Interviewer: The target is a bacterial class I SAM-dependent methyltransferase, or possibly one domain of it: MKPTETGRLYDSIASWWNDQQCQSLAGIHFLDRAIRLCVNQRNALDAGCGSGGRMIAALEKAGFQVTGIDVSQAMIAYARTRHPDSHFMHVEVCAWQPQQQYDAIIAWDSLFHLPYAEQSHVIKKLCNALCGGGVILFTAGGIDGEITGQMCGKEFYYSSLAEEEYLKIMQENGCRCILMDRDQYPEEHVVFIGQKTNMRDTERG

The starting binder is a nanobody: QVQLVESGGGLVQAGGSLRLSCAASGFTVSNYYMYWYRQAPGKEREWVAAISRRDGTAEYADSVKGRFTISRDNAKNTVYLQMNSLKPEDTAVYYCYVYIGRDYWGQGTQVTVSA

The two are predicted to dock like this:
Amino acid sequence: MKPTETGRLYDSIASWWNDQQCQSLAGIHFLDRAIRLCVNQRNALDAGCGSGGRMIAALEKAGFQVTGIDVSQAMIAYARTRHPDSHFMHVEVCAWQPQQQYDAIIAWDSLFHLPYAEQSHVIKKLCNALCGGGVILFTAGGIDGEITGQMCGKEFYYSSLAEEEYLKIMQENGCRCILMDRDQYPEEHVVFIGQKTNMRDTERG
Amino acid sequence: QVQLVESGGGLVQAGGSLRLSCAASGFTVSNYYMYWYRQAPGKEREWVAAISRRDGTAEYADSVKGRFTISRDNAKNTVYLQMNSLKPEDTAVYYCYVYIGRDYWGQGTQVTVSA
């Protein structure tokens, strides 16, 4: 499924999503941990930010200037209303090119909608968009493959790499794994926290 | 059906201790991250402690670190919060929380710490 098709599916359920998910505290503990690990707290990216909510609010409270990106125009409209001091773009992360580096990058429950073939490239892109000492928090299914599932009477596409492949990509792109944990057993839901090395440039010594 | 029932709250003097319990049913506590949150009057709920499913590693909010301990008893399917060196600012309703496809909360237990 292409990212624009996923965006249209989320447009169709955006009101329900905004009503149901804005109250959820899923993942807040991991976000708090990621924030505490950041060397600096200036700029943050929420990749697949949906309608915004508690994660963006927590980043704002910690002093980050937040940029949110999402493929759903309806979700972005809700996010702009909820977070008037943050910047939002209606874009697909696969084609999006970072215009800056970030001290924190969050991709909570967003990347598993990517096409399977794009999984590796997007993780690499996000890791390389981190400042030295910056932190990435993302979730994935953690079992290599593709599936579909039902949500709000709609069929959604999901894909994932194996856990080990995500770790390999992170390490190859300068991110040390701080946490990898299947946080919703028995569900296929793995939380990753990685930290970019605090070395200047990609040093060779 | 997923249920969480907190108990063990009460009135205690500053410097005192309480042990909260969260009895769970409808799921196995060792399969999920389990959390304690609290909410003081007029404030938003805030995270207090977490215990991981994999190895039982505990994490704490900075405001309670060193004073509170989260633990679990898998045989009783119960999560605990041992609260020591209590302060008036710890006064709140304490909630047990789990996410299993959606948020599940207990009804909460009141902790009141008098000066």

Where does it sit?

Designer: Across the target's Ser24 to Ala26 loop, the helix carrying His29, Phe30, Arg33 and Arg36, and a strand and loop running from Leu179 to Glu187. All structures and changes in binding here are computed predictions, not measurements. Residues are numbered sequentially along each chain, with no antibody scheme.

Interviewer: Each round mutates the baseline, the best nanobody so far. What does Y99N do in CDR3?

Designer: The modelled interface deteriorates sharply. Tyr99 rests against the target's Ala26 and Gln184, spanning both loops, whereas the asparagine variant cannot be placed reliably. The shorter side chain may leave a gap that nothing else in this design fills.

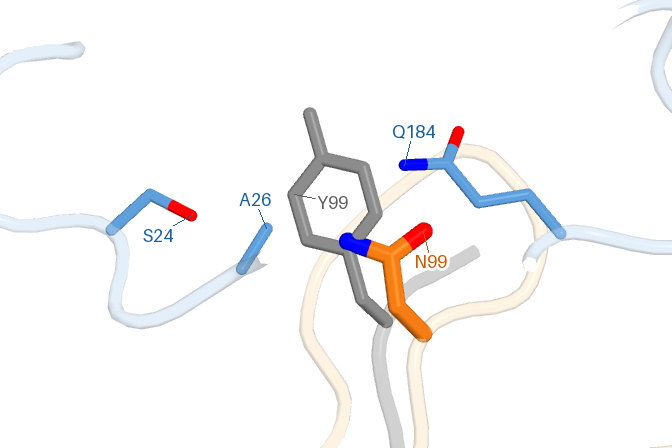
Y99N near target Ser24, Ala26 and Gln184, with the old side chain gray, the new one orange and target residues blue. Dashes in these pictures mark polar contacts in a single prediction; only those that persist from model to model count as bonds in the text.

Interviewer: What about R54G in CDR2?

Designer: It is predicted to bind more tightly and becomes the baseline. Neither arginine nor glycine here touches the target consistently, so the effect looks indirect, perhaps through glycine's backbone freedom. Elsewhere, binder Asp62 gains a salt bridge to target Arg36, binder Glu44 loses one to the target's own Arg54, and binder Arg53 leaves target Tyr185.

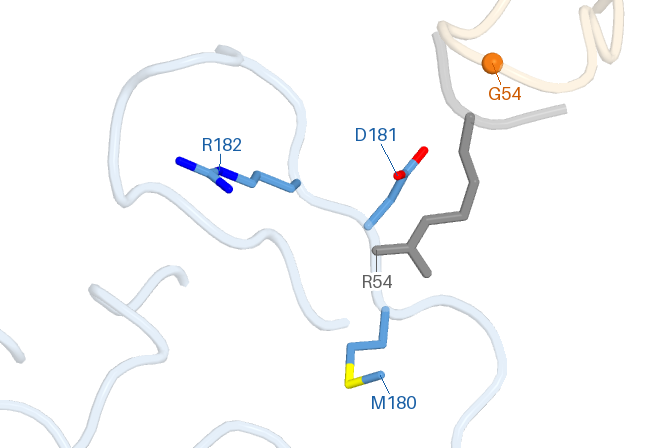
R54G with target Met180, Asp181 and Arg182.

Interviewer: And Y32W/Y35H, both in CDR1?

Designer: Predicted binding is much weaker. Tyr32 lies against target Tyr185 and Pro186 and hydrogen-bonds to the Tyr185 backbone, while Tyr35 meets target His29. The variant has no dependable placement. Tryptophan may be too bulky or histidine too small, but their effects cannot be separated.

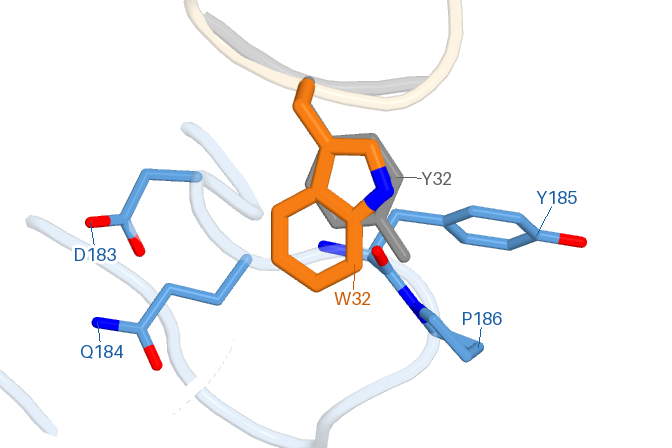
Y32W beside target Asp183, Gln184, Tyr185 and Pro186.

Interviewer: E59D shortens an acidic side chain in CDR2. What follows?

Designer: The modelled interface improves greatly, and the mutation stays. Glu59 pairs with target Arg33; Asp59 forms its salt bridge with target Arg36 instead, keeping the hydrogen bond to target His29. Binder Asp62 gives up Arg36, and binder Tyr33 comes off His29. The shorter acid seems to fit this positively charged stretch of helix better.

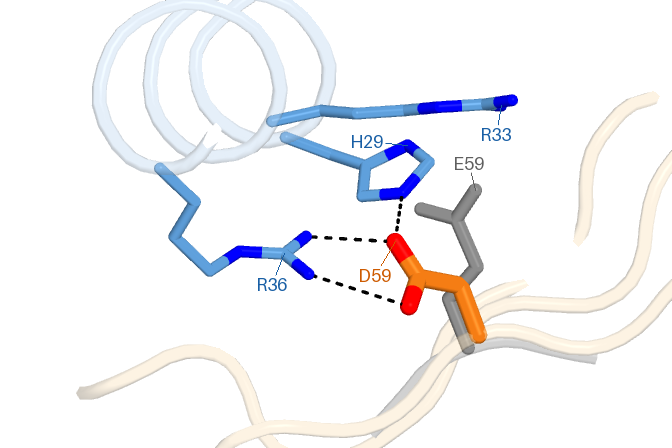
E59D with target His29, Arg33 and Arg36.

Interviewer: How does R53T fare, also in CDR2?

Designer: Predicted binding is about the same, so the baseline keeps arginine. Threonine gives up the salt bridge to target Asp181, but still hydrogen-bonds to the backbone of target Arg182 and touches its neighbours Asp183 and Tyr185. CDR1 also gains backbone hydrogen bonds to those two. The gains and losses plausibly cancel.

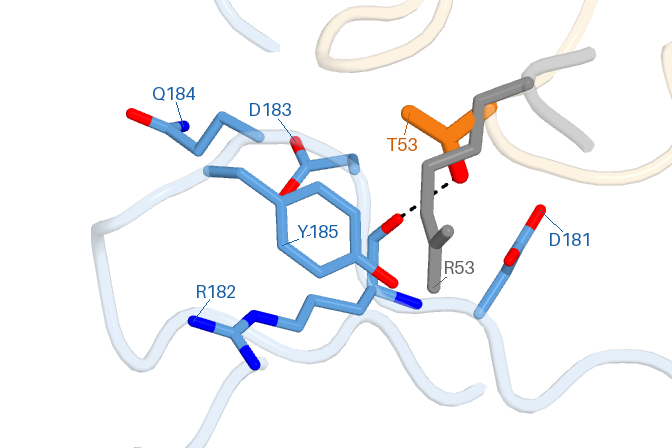
R53T alongside target Asp181 through Tyr185.

Interviewer: And next door, S52L?

Designer: That variant is predicted to bind more weakly. Ser52 only grazes target Asp181, and leucine finds no lasting contact. The contacts explain little, though a larger, oily side chain may be unwelcome beside an acid.

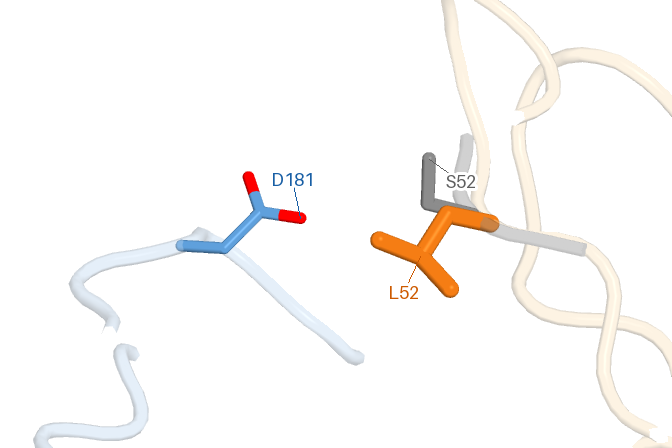
S52L near target Asp181.

Interviewer: What happens with G54R/Y99N, across CDR2 and CDR3?

Designer: The modelled interface deteriorates badly. Arg54 again has no stable partner. Asn99 hydrogen-bonds to target Gln184, but tyrosine's packing against that residue and target Ala26 is gone. Both mutations may contribute, since one undoes an earlier gain and the other is costly alone in the starting design.

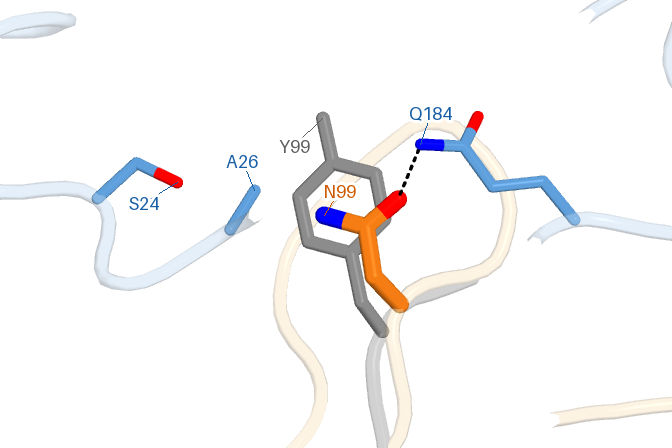
Y99N with target Ser24, Ala26 and Gln184.

Interviewer: What does I100L/D103E do in CDR3?

Designer: It leaves predicted binding essentially unchanged, and the baseline stands. Leu100 brushes target Tyr185, where isoleucine has no regular contact. Glu103 keeps aspartate's hydrogen bonds to target Ser24 and the Leu25 backbone, and adds the Ala26 backbone. Other contacts form too, but binder Asn31 and Tyr32 each lose an interaction with target Tyr185, which may offset the gains.

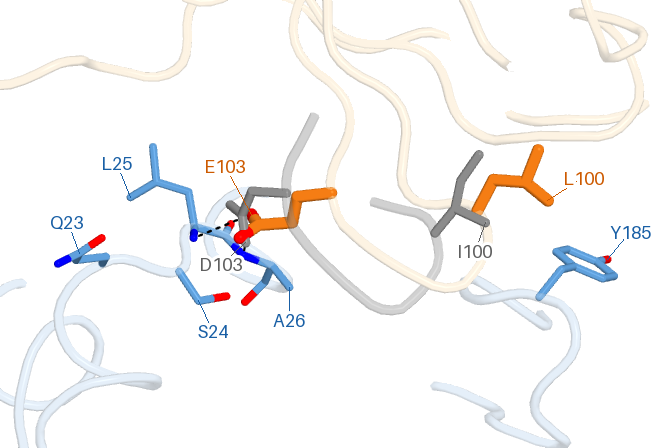
I100L/D103E with target Gln23 through Ala26 and Tyr185.

Interviewer: How about Y33M in CDR1?

Designer: It is predicted to bind far more weakly. Tyr33 fits against target Phe30, Asp181 and Asp183 and hydrogen-bonds to Asp181. Methionine retains only Phe30, and binder Tyr32 loses its bond to the target backbone. This partly aromatic, partly acidic patch appears to suit a ring tipped with a hydroxyl.

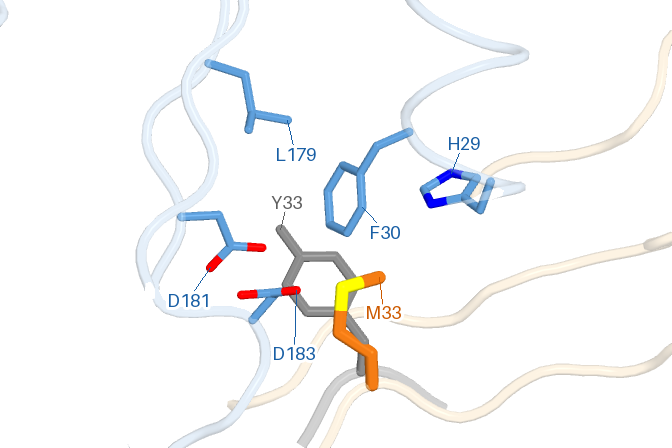
Y33M among target His29, Phe30, Leu179, Asp181 and Asp183.

Interviewer: And N31D/Y32H in the same loop?

Designer: The modelled interface improves, making this the baseline. Both positions lean on target Tyr185 before and after, and His32 lacks tyrosine's backbone hydrogen bond in this comparison. The contacts don't account for the gain, and neither mutation can be credited alone.

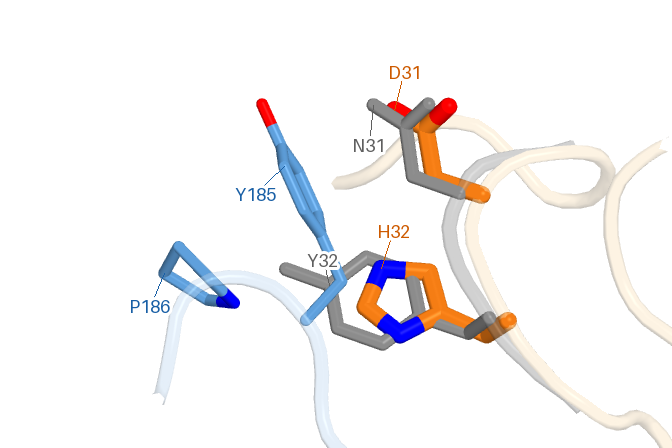
N31D/Y32H beside target Tyr185 and Pro186.

Interviewer: What comes of Y33T/R53P, in CDR1 and CDR2?

Designer: A large drop in predicted binding. In the baseline both residues engage target Asp181, Tyr33 through a hydrogen bond and Arg53 through a salt bridge. The variant's position is uncertain, but threonine probably lacks the reach, and proline has no charge and may distort the loop.

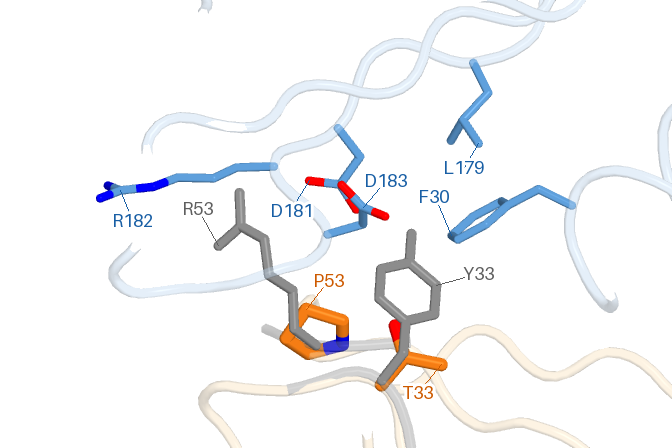
Y33T/R53P laid onto the baseline's pose, with target Phe30, Leu179 and Asp181 through Asp183.

Interviewer: And D59N/Y97R, in CDR2 and CDR3?

Designer: The pair is predicted to bind much more weakly, with no trustworthy arrangement of the complex. Asparagine removes the charge that Asp59 offers target Arg36. Arginine replaces a ring that covers target Leu25 and a hydroxyl suited to Tyr97's bond with the target's Ala26 backbone. Either loss could be responsible.

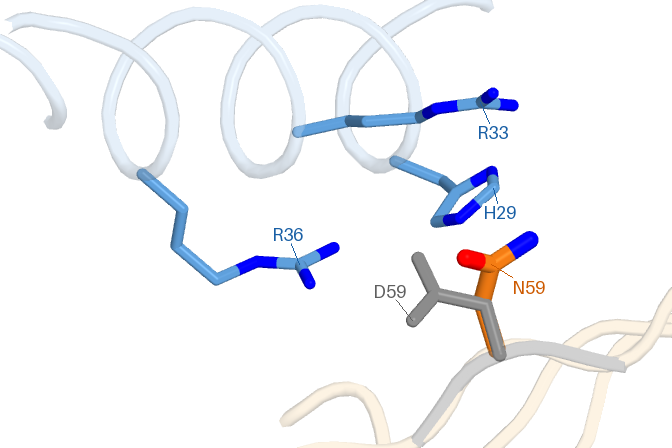
D59N superimposed on the baseline's pose, with target His29, Arg33 and Arg36.

Interviewer: Where does Y35E/Y99R lead, in CDR1 and CDR3?

Designer: The modelled interface deteriorates severely, and no clear binding mode emerges. Tyr35 normally contacts target His29, and Tyr99 the target's Ala26 and Gln184. Partly burying charges in place of those rings is probably costly, though this round doesn't isolate either.

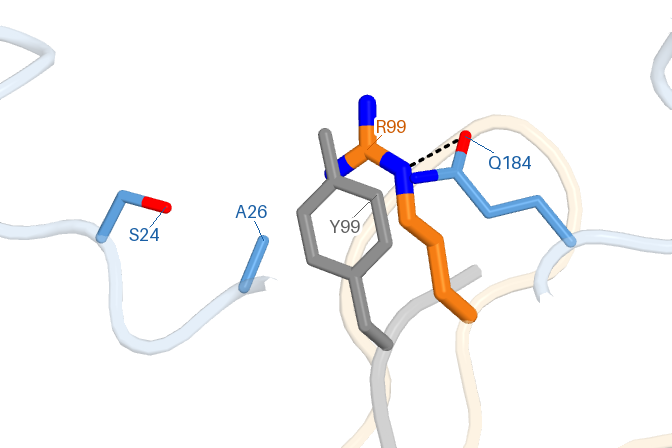
Y99R near target Ser24, Ala26 and Gln184.

Interviewer: What about Y33F/Y97D, in those same loops?

Designer: Binding is predicted to be far weaker, and the nanobody's placement is unresolved. Phenylalanine keeps Tyr33's ring but lacks the hydroxyl for target Asp181. Aspartate puts a charge where Tyr97 meets the target's hydrophobic Leu25. With both changed, the hydroxyl's own worth remains unknown.

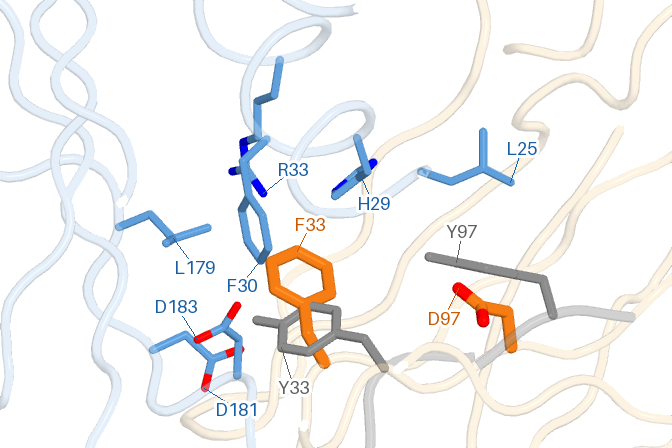
Y33F/Y97D with target residues including Leu25, Phe30, Asp181 and Asp183.

Interviewer: And Y99N/D103E, together in CDR3?

Designer: This combination is predicted to bind more tightly and becomes the baseline. Asn99 touches target Gln184 but gives up target Ala26. Glu103 now lies against Ala26 and bonds to its backbone, while still holding target Ser24 and Leu25. Binder Tyr97 lets go of that loop, and framework Arg45 meets Leu25. The longer glutamate may cover what Tyr99 vacates, which would explain why Y99N fares so poorly in the rounds with Asp103. That is an inference, since the baseline also differs elsewhere.

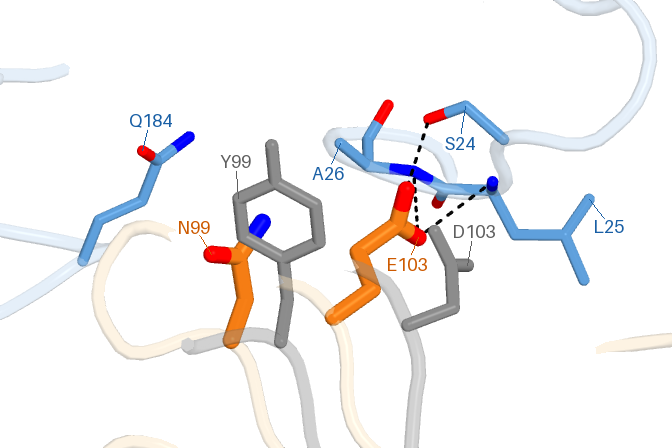
Y99N/D103E with target Ser24, Leu25, Ala26 and Gln184.

Interviewer: Which design comes out best overall?

Designer: The one carrying N31D/Y32H/R54G/E59D/Y99N/D103E: QVQLVESGGGLVQAGGSLRLSCAASGFTVSDHYMYWYRQAPGKEREWVAAISRGDGTADYADSVKGRFTISRDNAKNTVYLQMNSLKPEDTAVYYCYVNIGREYWGQGTQVTVSA

It is predicted to bind far more tightly than the starting nanobody, and its interface is modelled with confidence.

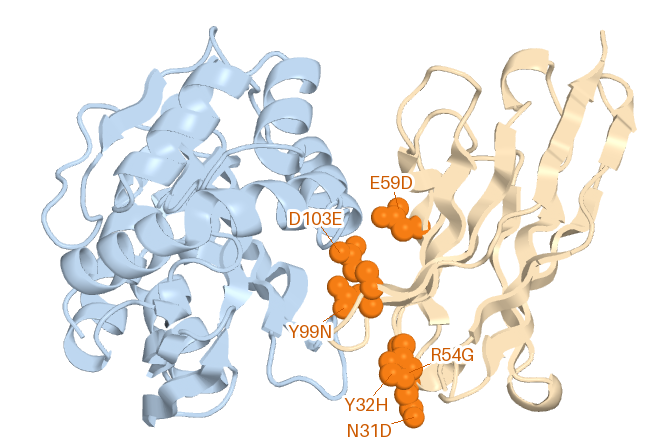
The final complex, with the target pale blue, the binder pale orange and side chains that differ from the start as orange spheres.

Interviewer: So what does this target want from a binder?

Designer: The predictions favor tyrosine at binder position 33, joining target Phe30 to Asp181 and Asp183, and a short acid at 59 for target His29 and Arg36. Single mutations support both, along with glycine at 54. Binder Arg53 pairs with target Asp181, though threonine does about as well.

At the edges, they favor binder Asp31 and His32 together against target Tyr185, whose backbone His32 does hydrogen-bond to in the final model. They also favor binder Glu103 along the target's Ser24 to Ala26 loop, combined with Asn99. The nanobody's Tyr35, Trp47 and Ala50 surround target His29, while framework Tyr37, Arg45 and Trp105 cover target Leu25, though none of these is tested alone.

They argue against leucine at 52, methionine at 33, and asparagine at 99 without Glu103. Charged replacements for the binder's Tyr35, Tyr97 and Tyr99 also look risky, although that evidence comes only from paired mutations.